# Antibody variants against a helical surface of CmtR

A glutamate on a helix of the HTH-type transcriptional regulator CmtR marks the site studied here. The starting antibody Fv meets it with a tyrosine ring, a serine hydroxyl and the backbone of CDR-H2. All structures and binding effects below come from computation, not from experiment.

Target: MLTIATRLDVMHRLGRAMADPTRSRILLSLLECPGYPAELARDLGLSRSNVSNHLTCLRDCGIVAVAPEGRRTRYAIADAHLTRALTALVEVTLAVDASAPCMDPGCSVPGCCDAAQAAS

Starting Fv: VH: QVQLVQSGAEVKKPGSSVKVSCKASGYTGTAINMHWVRQAPGQGLEWMGIIYFISGRAYYNQRFKGRVTITADESTSTAYMELSSLRSEDTAVYYCARFHGLLKDFQYWGQGTLVTVSS VL: DIVMTQTPLSLSVTPGQPASISCRSSQSLVDKYGLTFLHWYLQKPGQSPQLLIYKASLRASGVPDRFSGSGSGTDFTLKISRVEAEDVGVYYCMQSLQYPPTFGQGTKLEIK

Modelled complex:
């Protein structure tokens, strides 16, 4: 069962998973309904192997569950609470200024403003 | 199987209001969103707004702002659209439809609710 | 708002012949990931709209392969290789890149 340390680990696992744009797109598709690697690859415009690698990452982190279904492999969000949390997340609106530092003009924290700093 | 079932047709007088319901079923999880689209007789399709079920937050086409209220009841997976100060120009079929969160197409549509506004 | 312009507004087609419908948007419908948010719907007489083509070129489940979509950026085409009697109705393109989603005016397809 979850402990305080396990709850922090859940937060970190979800954060790392969602930081990747491809995994986030996969999660958004799985939020609608369970999915299969071939269909996800078609819908996202990605190779089958790329999608399968990301699905393996998500499974190994405990974020998605997998079940065989005939000759296909079915993927779904692993936990109903996670489904509800992700549903709420997609309802969030952020007002952003793409030209501004993300948190603080004087922010020196590594990784805090990755999009702006990665461009430089 | 995902289904969107709407309330029945209504006849209303100018100046009154109408509230149309749309019940979603067949999802494996929580309904995420519901959109409303209307179609006047012989005319094209016009987007009215969206509701998100968990937050209850609604966003409206500016054209209808002030007259339309969209609400939802998460526990029954039912969305509602209320249009006030009805005019004859509001005579239309009103559809609910669901947007795919990533692909942003309307894969599922309700059967439509005819609202007739006449004196 | 992104303006969607369809041409023609009506078609009268002999059964078995091809049909082509054009849709133009007032700005590009491609997002930063390269996905195109242009969709085609058919509304048969007395029915709700039904999805035909999503993301410009992908057929929805159950849609016959005589329907195809193409185009990118601002110019899109729906083609029917051999029109059948069941294809009668109004065809709409729709963009969903930006809110509000907007539809073309529709193209009515009739059989001669």
């Amino acid at each position: 069962m979850l402990t305080i340390a396990t709850r922090l680990d859940v937060m970190h696992r979800l954060g790392r998973a969602m930081a990747d744009p491809t995994r986030s797109r996969i999660l958004l598709s799985l939020l609608e309904c369970p999915g299969y690697p071939a269909e996800l690859a078609r819908d996202l415009g990605l190779s089958r192997s790329n999608v399968s690698n990301h699905l393996t990452c998500l499974r190994d982190c405990g974020i998605v569950a997998v079940a065989p279904e005939g000759r296909r492999t079915r993927y779904a969000i692993a936990d109903a609470h996670l489904t509800r949390a992700l549903t709420a997340l997609v309802e969030v609106t952020l007002a952003v200024d793409a030209s501004a530092p993300c948190m603080d003009p004087g922010c020196s924290v590594p990784g805090c403003c990755d999009a702006a700093q990665a461009a430089s | 199987q995902v289904q969107l079932v709407q309330s029945g047709a209504e006849v209303k007088k100018p100046g009154s209001s109408v509230k149309v319901s749309c019940k979603a079923s067949g999802y494996t999880g929580t309904a995420i969103n519901m959109h409303w689209v209307r179609q006047a007789p012989g005319q094209g399709l016009e987007w009215m707004g969206i509701i998100y079920f968990i937050s209850g937050r609604a966003y409206y086409n500016q054209r209808f702002k002030g007259r339309v209220t969209i609400t939802a009841d998460e526990s029954t997976s039912t969305a509602y659209m209320e249009l006030s100060s009805l005019r004859s120009e509001d005579t239309a079929v009103y559809y609910c439809a669901r947007f795919h969160g990533l692909l942003k197409d309307f894969q599922y549509w309700g059967q439509g609710t005819l609202v007739t506004v006449s004196s | 708002d992104i303006v969607m312009t369809q041409t023609p507004l009506s078609l009268s087609v002999t059964p078995g012949q091809p049909a082509s419908i054009s849709c133009r948007s007032s700005q590009s419908l491609v997002d930063k990931y390269g996905l195109t948010f242009l969709h085609w719907y058919l509304q048969k007489p007395g029915q709700s709209p039904q999805l035909l083509i999503y993301k410009a070129s992908l057929r929805a489940s159950g849609v016959p392969d005589r329907f195809s979509g193409s185009g990118s950026g601002t110019d899109f085409t729906l083609k029917i290789s051999r029109v059948e009697a069941e294809d009668v109705g109004v065809y709409y393109c729709m963009q969903s890149l930006q809110y509000p989603p907007t539809f073309g005016q529709g193209t009515k397809l009739e059989i001669k």

Numbering is sequential along each chain. Antibody residues are labelled heavy or light, and unlabelled residues belong to CmtR. The glutamate is E91, which lies beside R84, T87 and A88. CDR-H3 covers L28, E32 and L44, while the light chain reaches R25, R42 and D43. Each step edits the parent, meaning the best design so far.

## The light-chain edge and the E91 helix

Step 1 is light Y33F + L35T. The tyrosine rests against R25, and the leucine grazes R25, D43 and L44. Predicted affinity decreases. The variant has no reliable pose, so the cause is uncertain, though losing either the hydroxyl or the leucine's reach may loosen the fit around R25.

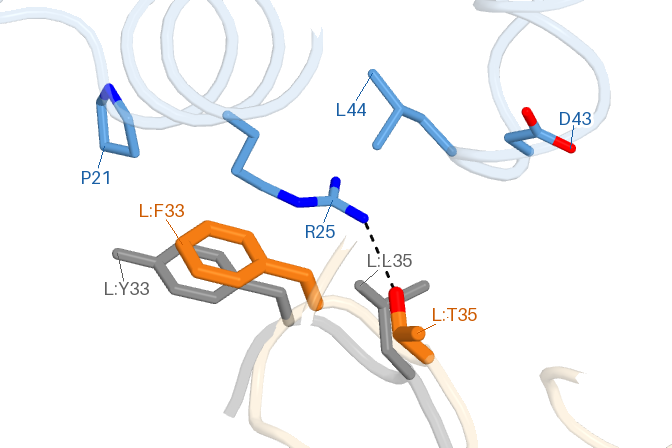
Light Y33F + L35T near P21, R25, D43 and L44, with old side chains gray, new ones orange and target residues blue. Only one of the repeated predictions is pictured each time, with dashes for its possible hydrogen bonds; the text counts only contacts that most of the models share.

Step 2 combines heavy I54F + light Y54V. The isoleucine lies across R84, T87 and A88 and bonds to E91 through its backbone, while the tyrosine hydrogen-bonds to R42 and D43. The pair is predicted to impair binding. Its placement is unresolved, but valine cannot make the tyrosine's side-chain bonds, and phenylalanine may crowd the helix.

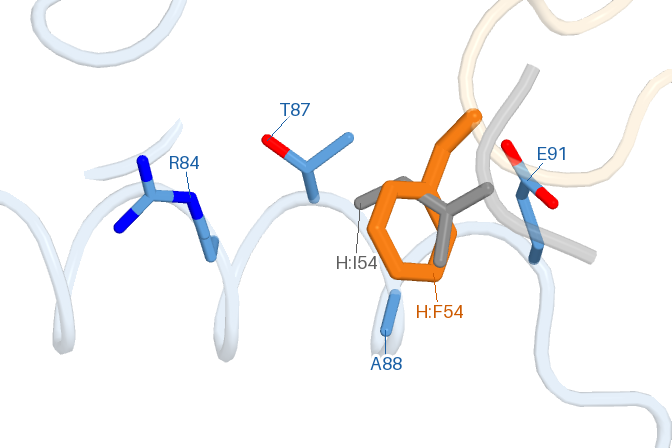
Heavy I54F beside R84, T87, A88 and E91.

Step 3, heavy I54Y + H100L, replaces the same isoleucine and a histidine that leans on E32. It scores below the parent, again without a dependable structure. Both aromatic replacements of heavy I54 accompany a decline, which suggests limited room, although neither is tested alone.

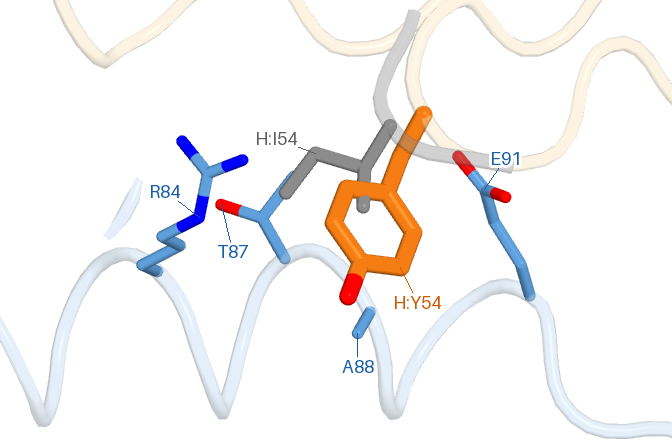
Heavy I54Y beside R84, T87, A88 and E91.

In step 4, heavy S55L + F99I changes the serine that hydrogen-bonds to E91 and a phenylalanine that only brushes E32. The variant is predicted to bind more weakly. New contacts cannot be assigned, but depriving the E91 carboxylate of a hydroxyl partner is a plausible cost.

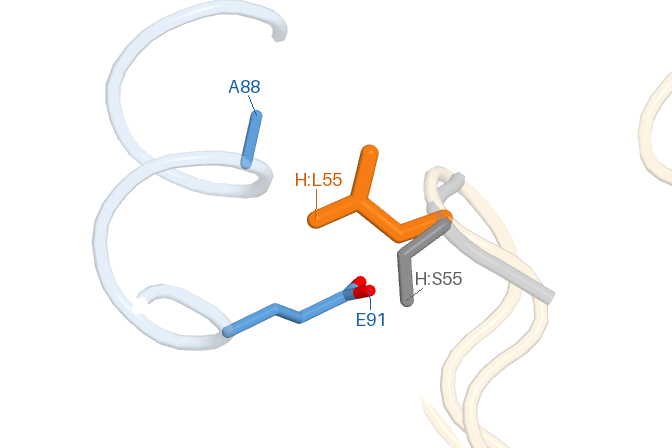
Heavy S55L with A88 and E91.

## Around R25, L31 and E32

Step 5 is heavy T30I + light L35M. The threonine has no stable target contact, and the leucine sits at the fringe of R25, D43 and L44. Predicted affinity increases, and the variant becomes the parent. Light M35 now packs against R25, while heavy I30 just reaches T83 and R84. Flexible methionine may follow the arginine's aliphatic stem better than leucine does, though either edit could supply the gain.

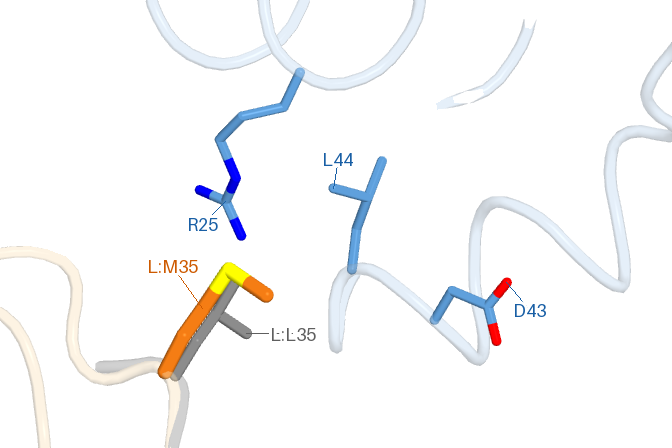
Light L35M with R25, D43 and L44.

Step 6 makes heavy I32P + L102F. The isoleucine sits against L31 and T87, and the leucine against R25 and L44. The variant scores far below the parent and yields no trustworthy pose. Proline could distort CDR-H1, or the larger ring could displace CDR-H3.

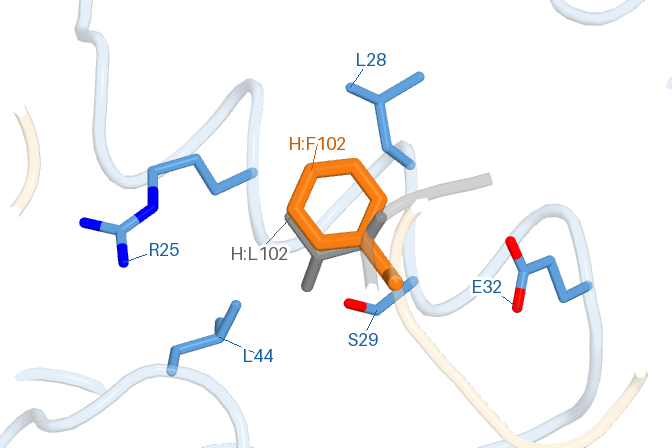
Heavy L102F among R25, L28, S29, E32 and L44.

Step 7, heavy I32K + S55R, puts positive charges in place of that isoleucine and the serine bonded to E91. Predicted affinity decreases sharply, and the geometry is left undetermined. Although the site has acidic residues, lysine probably suits the nonpolar L31 poorly, and arginine may be too long for the serine's niche.

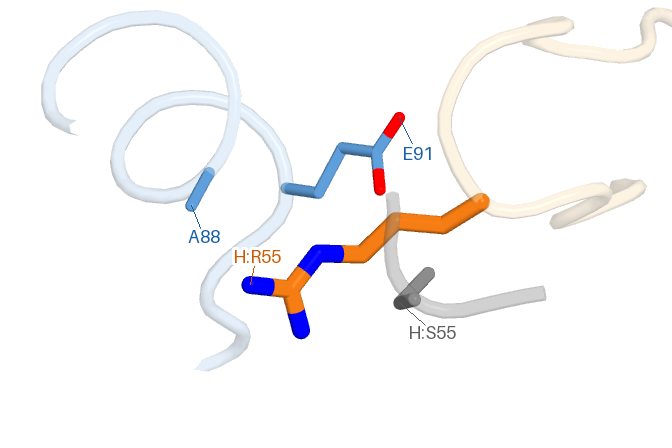
Heavy S55R with A88 and E91.

Step 8 introduces heavy T28K + G101L. The threonine makes no lasting contact, and the glycine offers E32 a backbone hydrogen bond. The modelled interface improves, and both edits carry forward. Heavy L101 keeps that bond and adds packing against L28, L31 and E32, whereas heavy K28 finds no steady partner. Covering the target's leucines is the likelier explanation, although the edits are not separated.

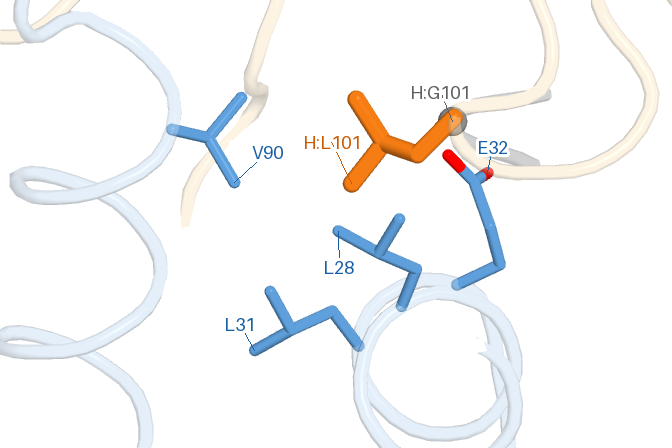
Heavy G101L among L28, L31, E32 and V90.

## The heavy-chain loops over E91 and E32

Step 9 is heavy I30T + Y52N. In this parent the isoleucine contacts R84, and the tyrosine lies on E91. The variant is predicted to bind much more weakly. Heavy T30 only skims T83. Heavy N52 touches E91 and adds a hydrogen bond, but heavy I54 loses its backbone bond to E91 and its packing against A88 and E91. The ring may therefore help seat the whole loop.

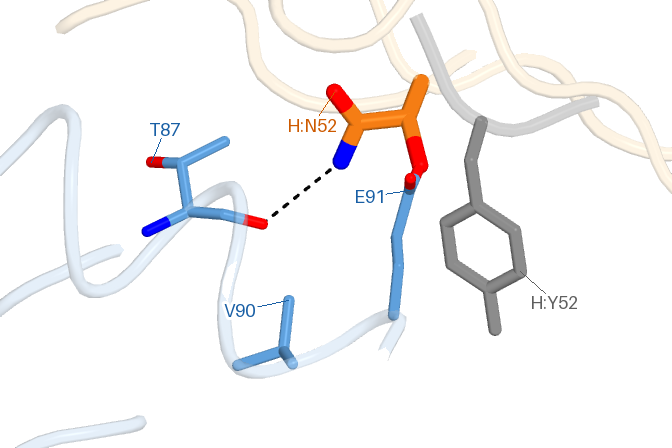
Heavy Y52N with T87, V90 and E91.

Step 10, heavy S55E + L101S, alters the serine at E91 and the leucine covering L28, L31 and E32. The modelled interface deteriorates markedly. Both backbone bonds survive, but heavy E55 brings its negative charge close to E91, and heavy S101 trades packing for a hydrogen bond to E32. Repulsion and lost nonpolar contact probably outweigh new contacts from heavy K28 to P34 and heavy L102 to L28.

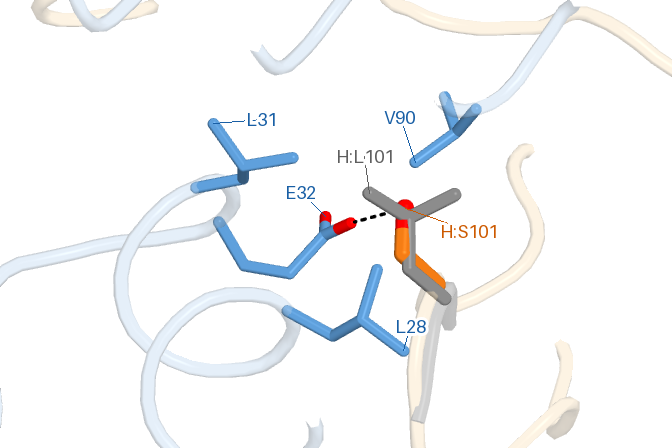
Heavy L101S among L28, L31, E32 and V90.

In step 11, heavy I32Y + L102F enlarges the isoleucine on L31 and T87 and the leucine on R25 and L44. Predicted affinity decreases greatly. Heavy F102 keeps its partners and adds L28, but heavy Y32 leaves L31 and T87 to bond with E32, and heavy I54 no longer packs against E91. Uncovering L31 and T87 seems a likely cost, although the phenylalanine, shared with step 6, may contribute.

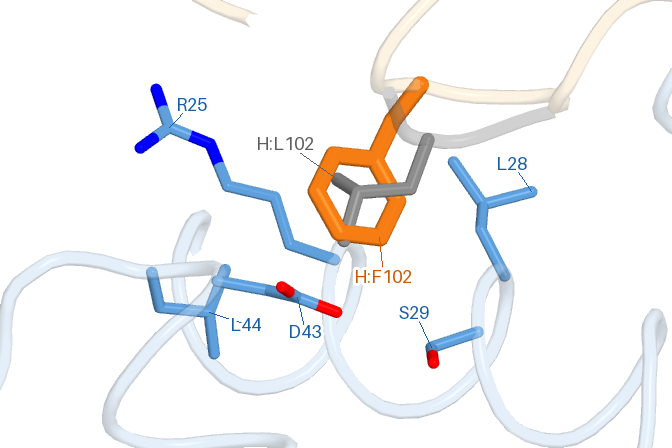
Heavy L102F among R25, L28, S29, D43 and L44.

## D43 and the flanking contacts

Step 12 pairs heavy Y59D + light K55I. The tyrosine hydrogen-bonds to T93, and the lysine to the backbone of D43. These edits are predicted to improve binding and join the parent. Neither new residue contacts the target steadily, and packing from heavy I30 to R84 and heavy I54 to E91 also lapses. The contacts do not explain this gain.

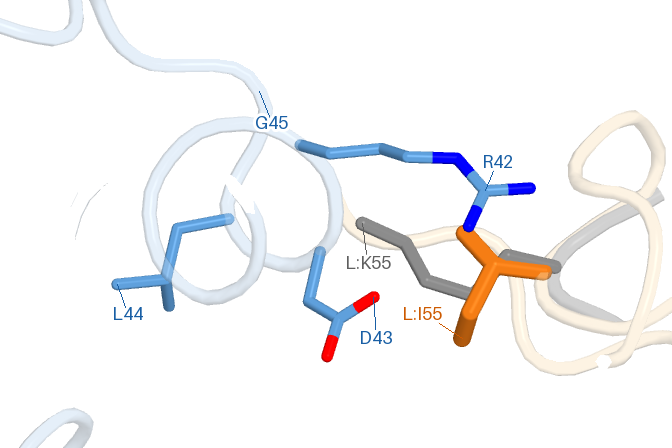
Light K55I near R42, D43, L44 and G45.

Step 13, heavy I32G + L103Y, replaces the isoleucine on L31 and T87 and a leucine resting on D43. The result scores far below the parent. Heavy G32 scarcely reaches T87 and E91, while heavy Y103 spans D43 and L44. Some contacts appear elsewhere, but heavy L101 loses L28, heavy L102 loses L44 and light M35 loses R25. A gap on one side and added bulk on the other may shift the Fv.

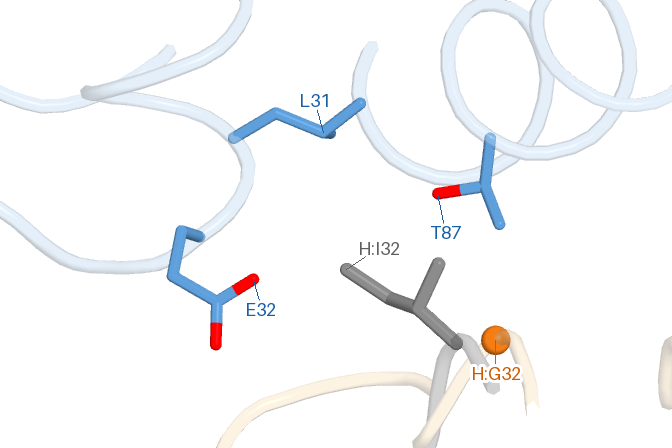
Heavy I32G with L31, E32 and T87.

Step 14 is heavy Y52R + L103N, changing the tyrosine on E91 and the leucine on D43. It is predicted to impair binding severely, and no credible arrangement emerges. As in step 9, a polar partner for E91 may be a poor substitute for the ring, though losing the leucine could matter as much.

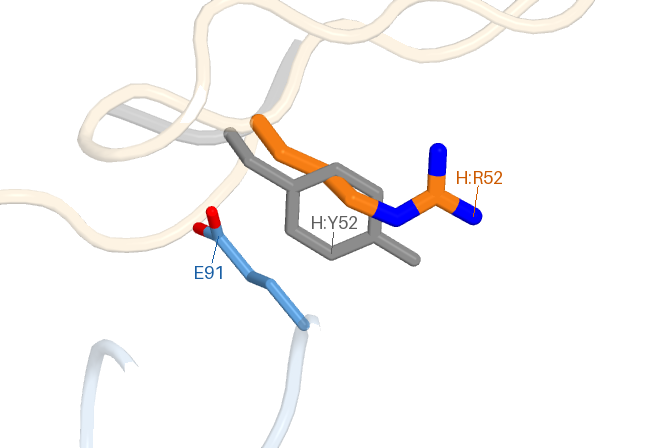
Heavy Y52R beside E91.

## The assembled interface

The best design is the step 12 variant, which carries heavy T28K + T30I + Y59D + G101L and light L35M + K55I. It scores far above the starting Fv, and its interface is predicted with moderate confidence.

Final Fv: VH: QVQLVQSGAEVKKPGSSVKVSCKASGYKGIAINMHWVRQAPGQGLEWMGIIYFISGRADYNQRFKGRVTITADESTSTAYMELSSLRSEDTAVYYCARFHLLLKDFQYWGQGTLVTVSS VL: DIVMTQTPLSLSVTPGQPASISCRSSQSLVDKYGMTFLHWYLQKPGQSPQLLIYIASLRASGVPDRFSGSGSGTDFTLKISRVEAEDVGVYYCMQSLQYPPTFGQGTKLEIK

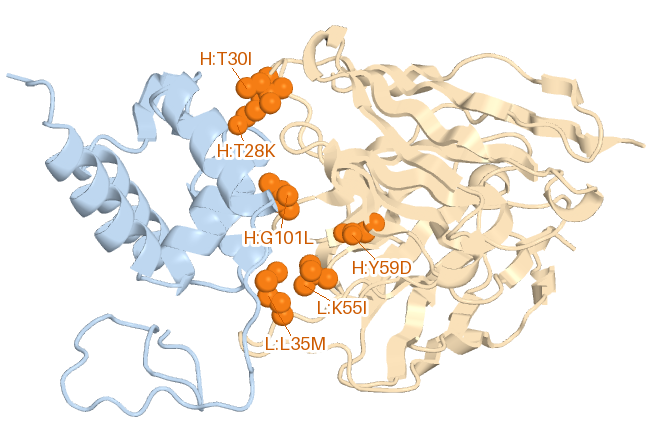
The final complex, with CmtR pale blue, the Fv pale orange and side chains that differ from the start as orange spheres.

The predictions favor aliphatic side chains over the nonpolar parts of this charged surface: isoleucine at heavy 32 against L31 and T87, leucine at heavy 101 over L28 and L31, leucines at heavy 102 and 103 along R25, L44 and D43, and methionine at light 35 on R25. Around E91 they favor tyrosine at heavy 52, a branched aliphatic residue at heavy 54 and a small hydrogen-bond donor at heavy 55. The design also retains the bonds from light Y54 to R42 and D43, plus untested salt bridges from heavy E74 to R84 and heavy R98 to E32.

The predictions disfavor rings at heavy 54 and 102, large or charged residues at heavy 55, and every tested replacement of heavy I32. Variants that gain a hydrogen bond to E32 or E91 while giving up packing score far below their parents. Because all edits come in pairs, each preference at a single position remains an inference.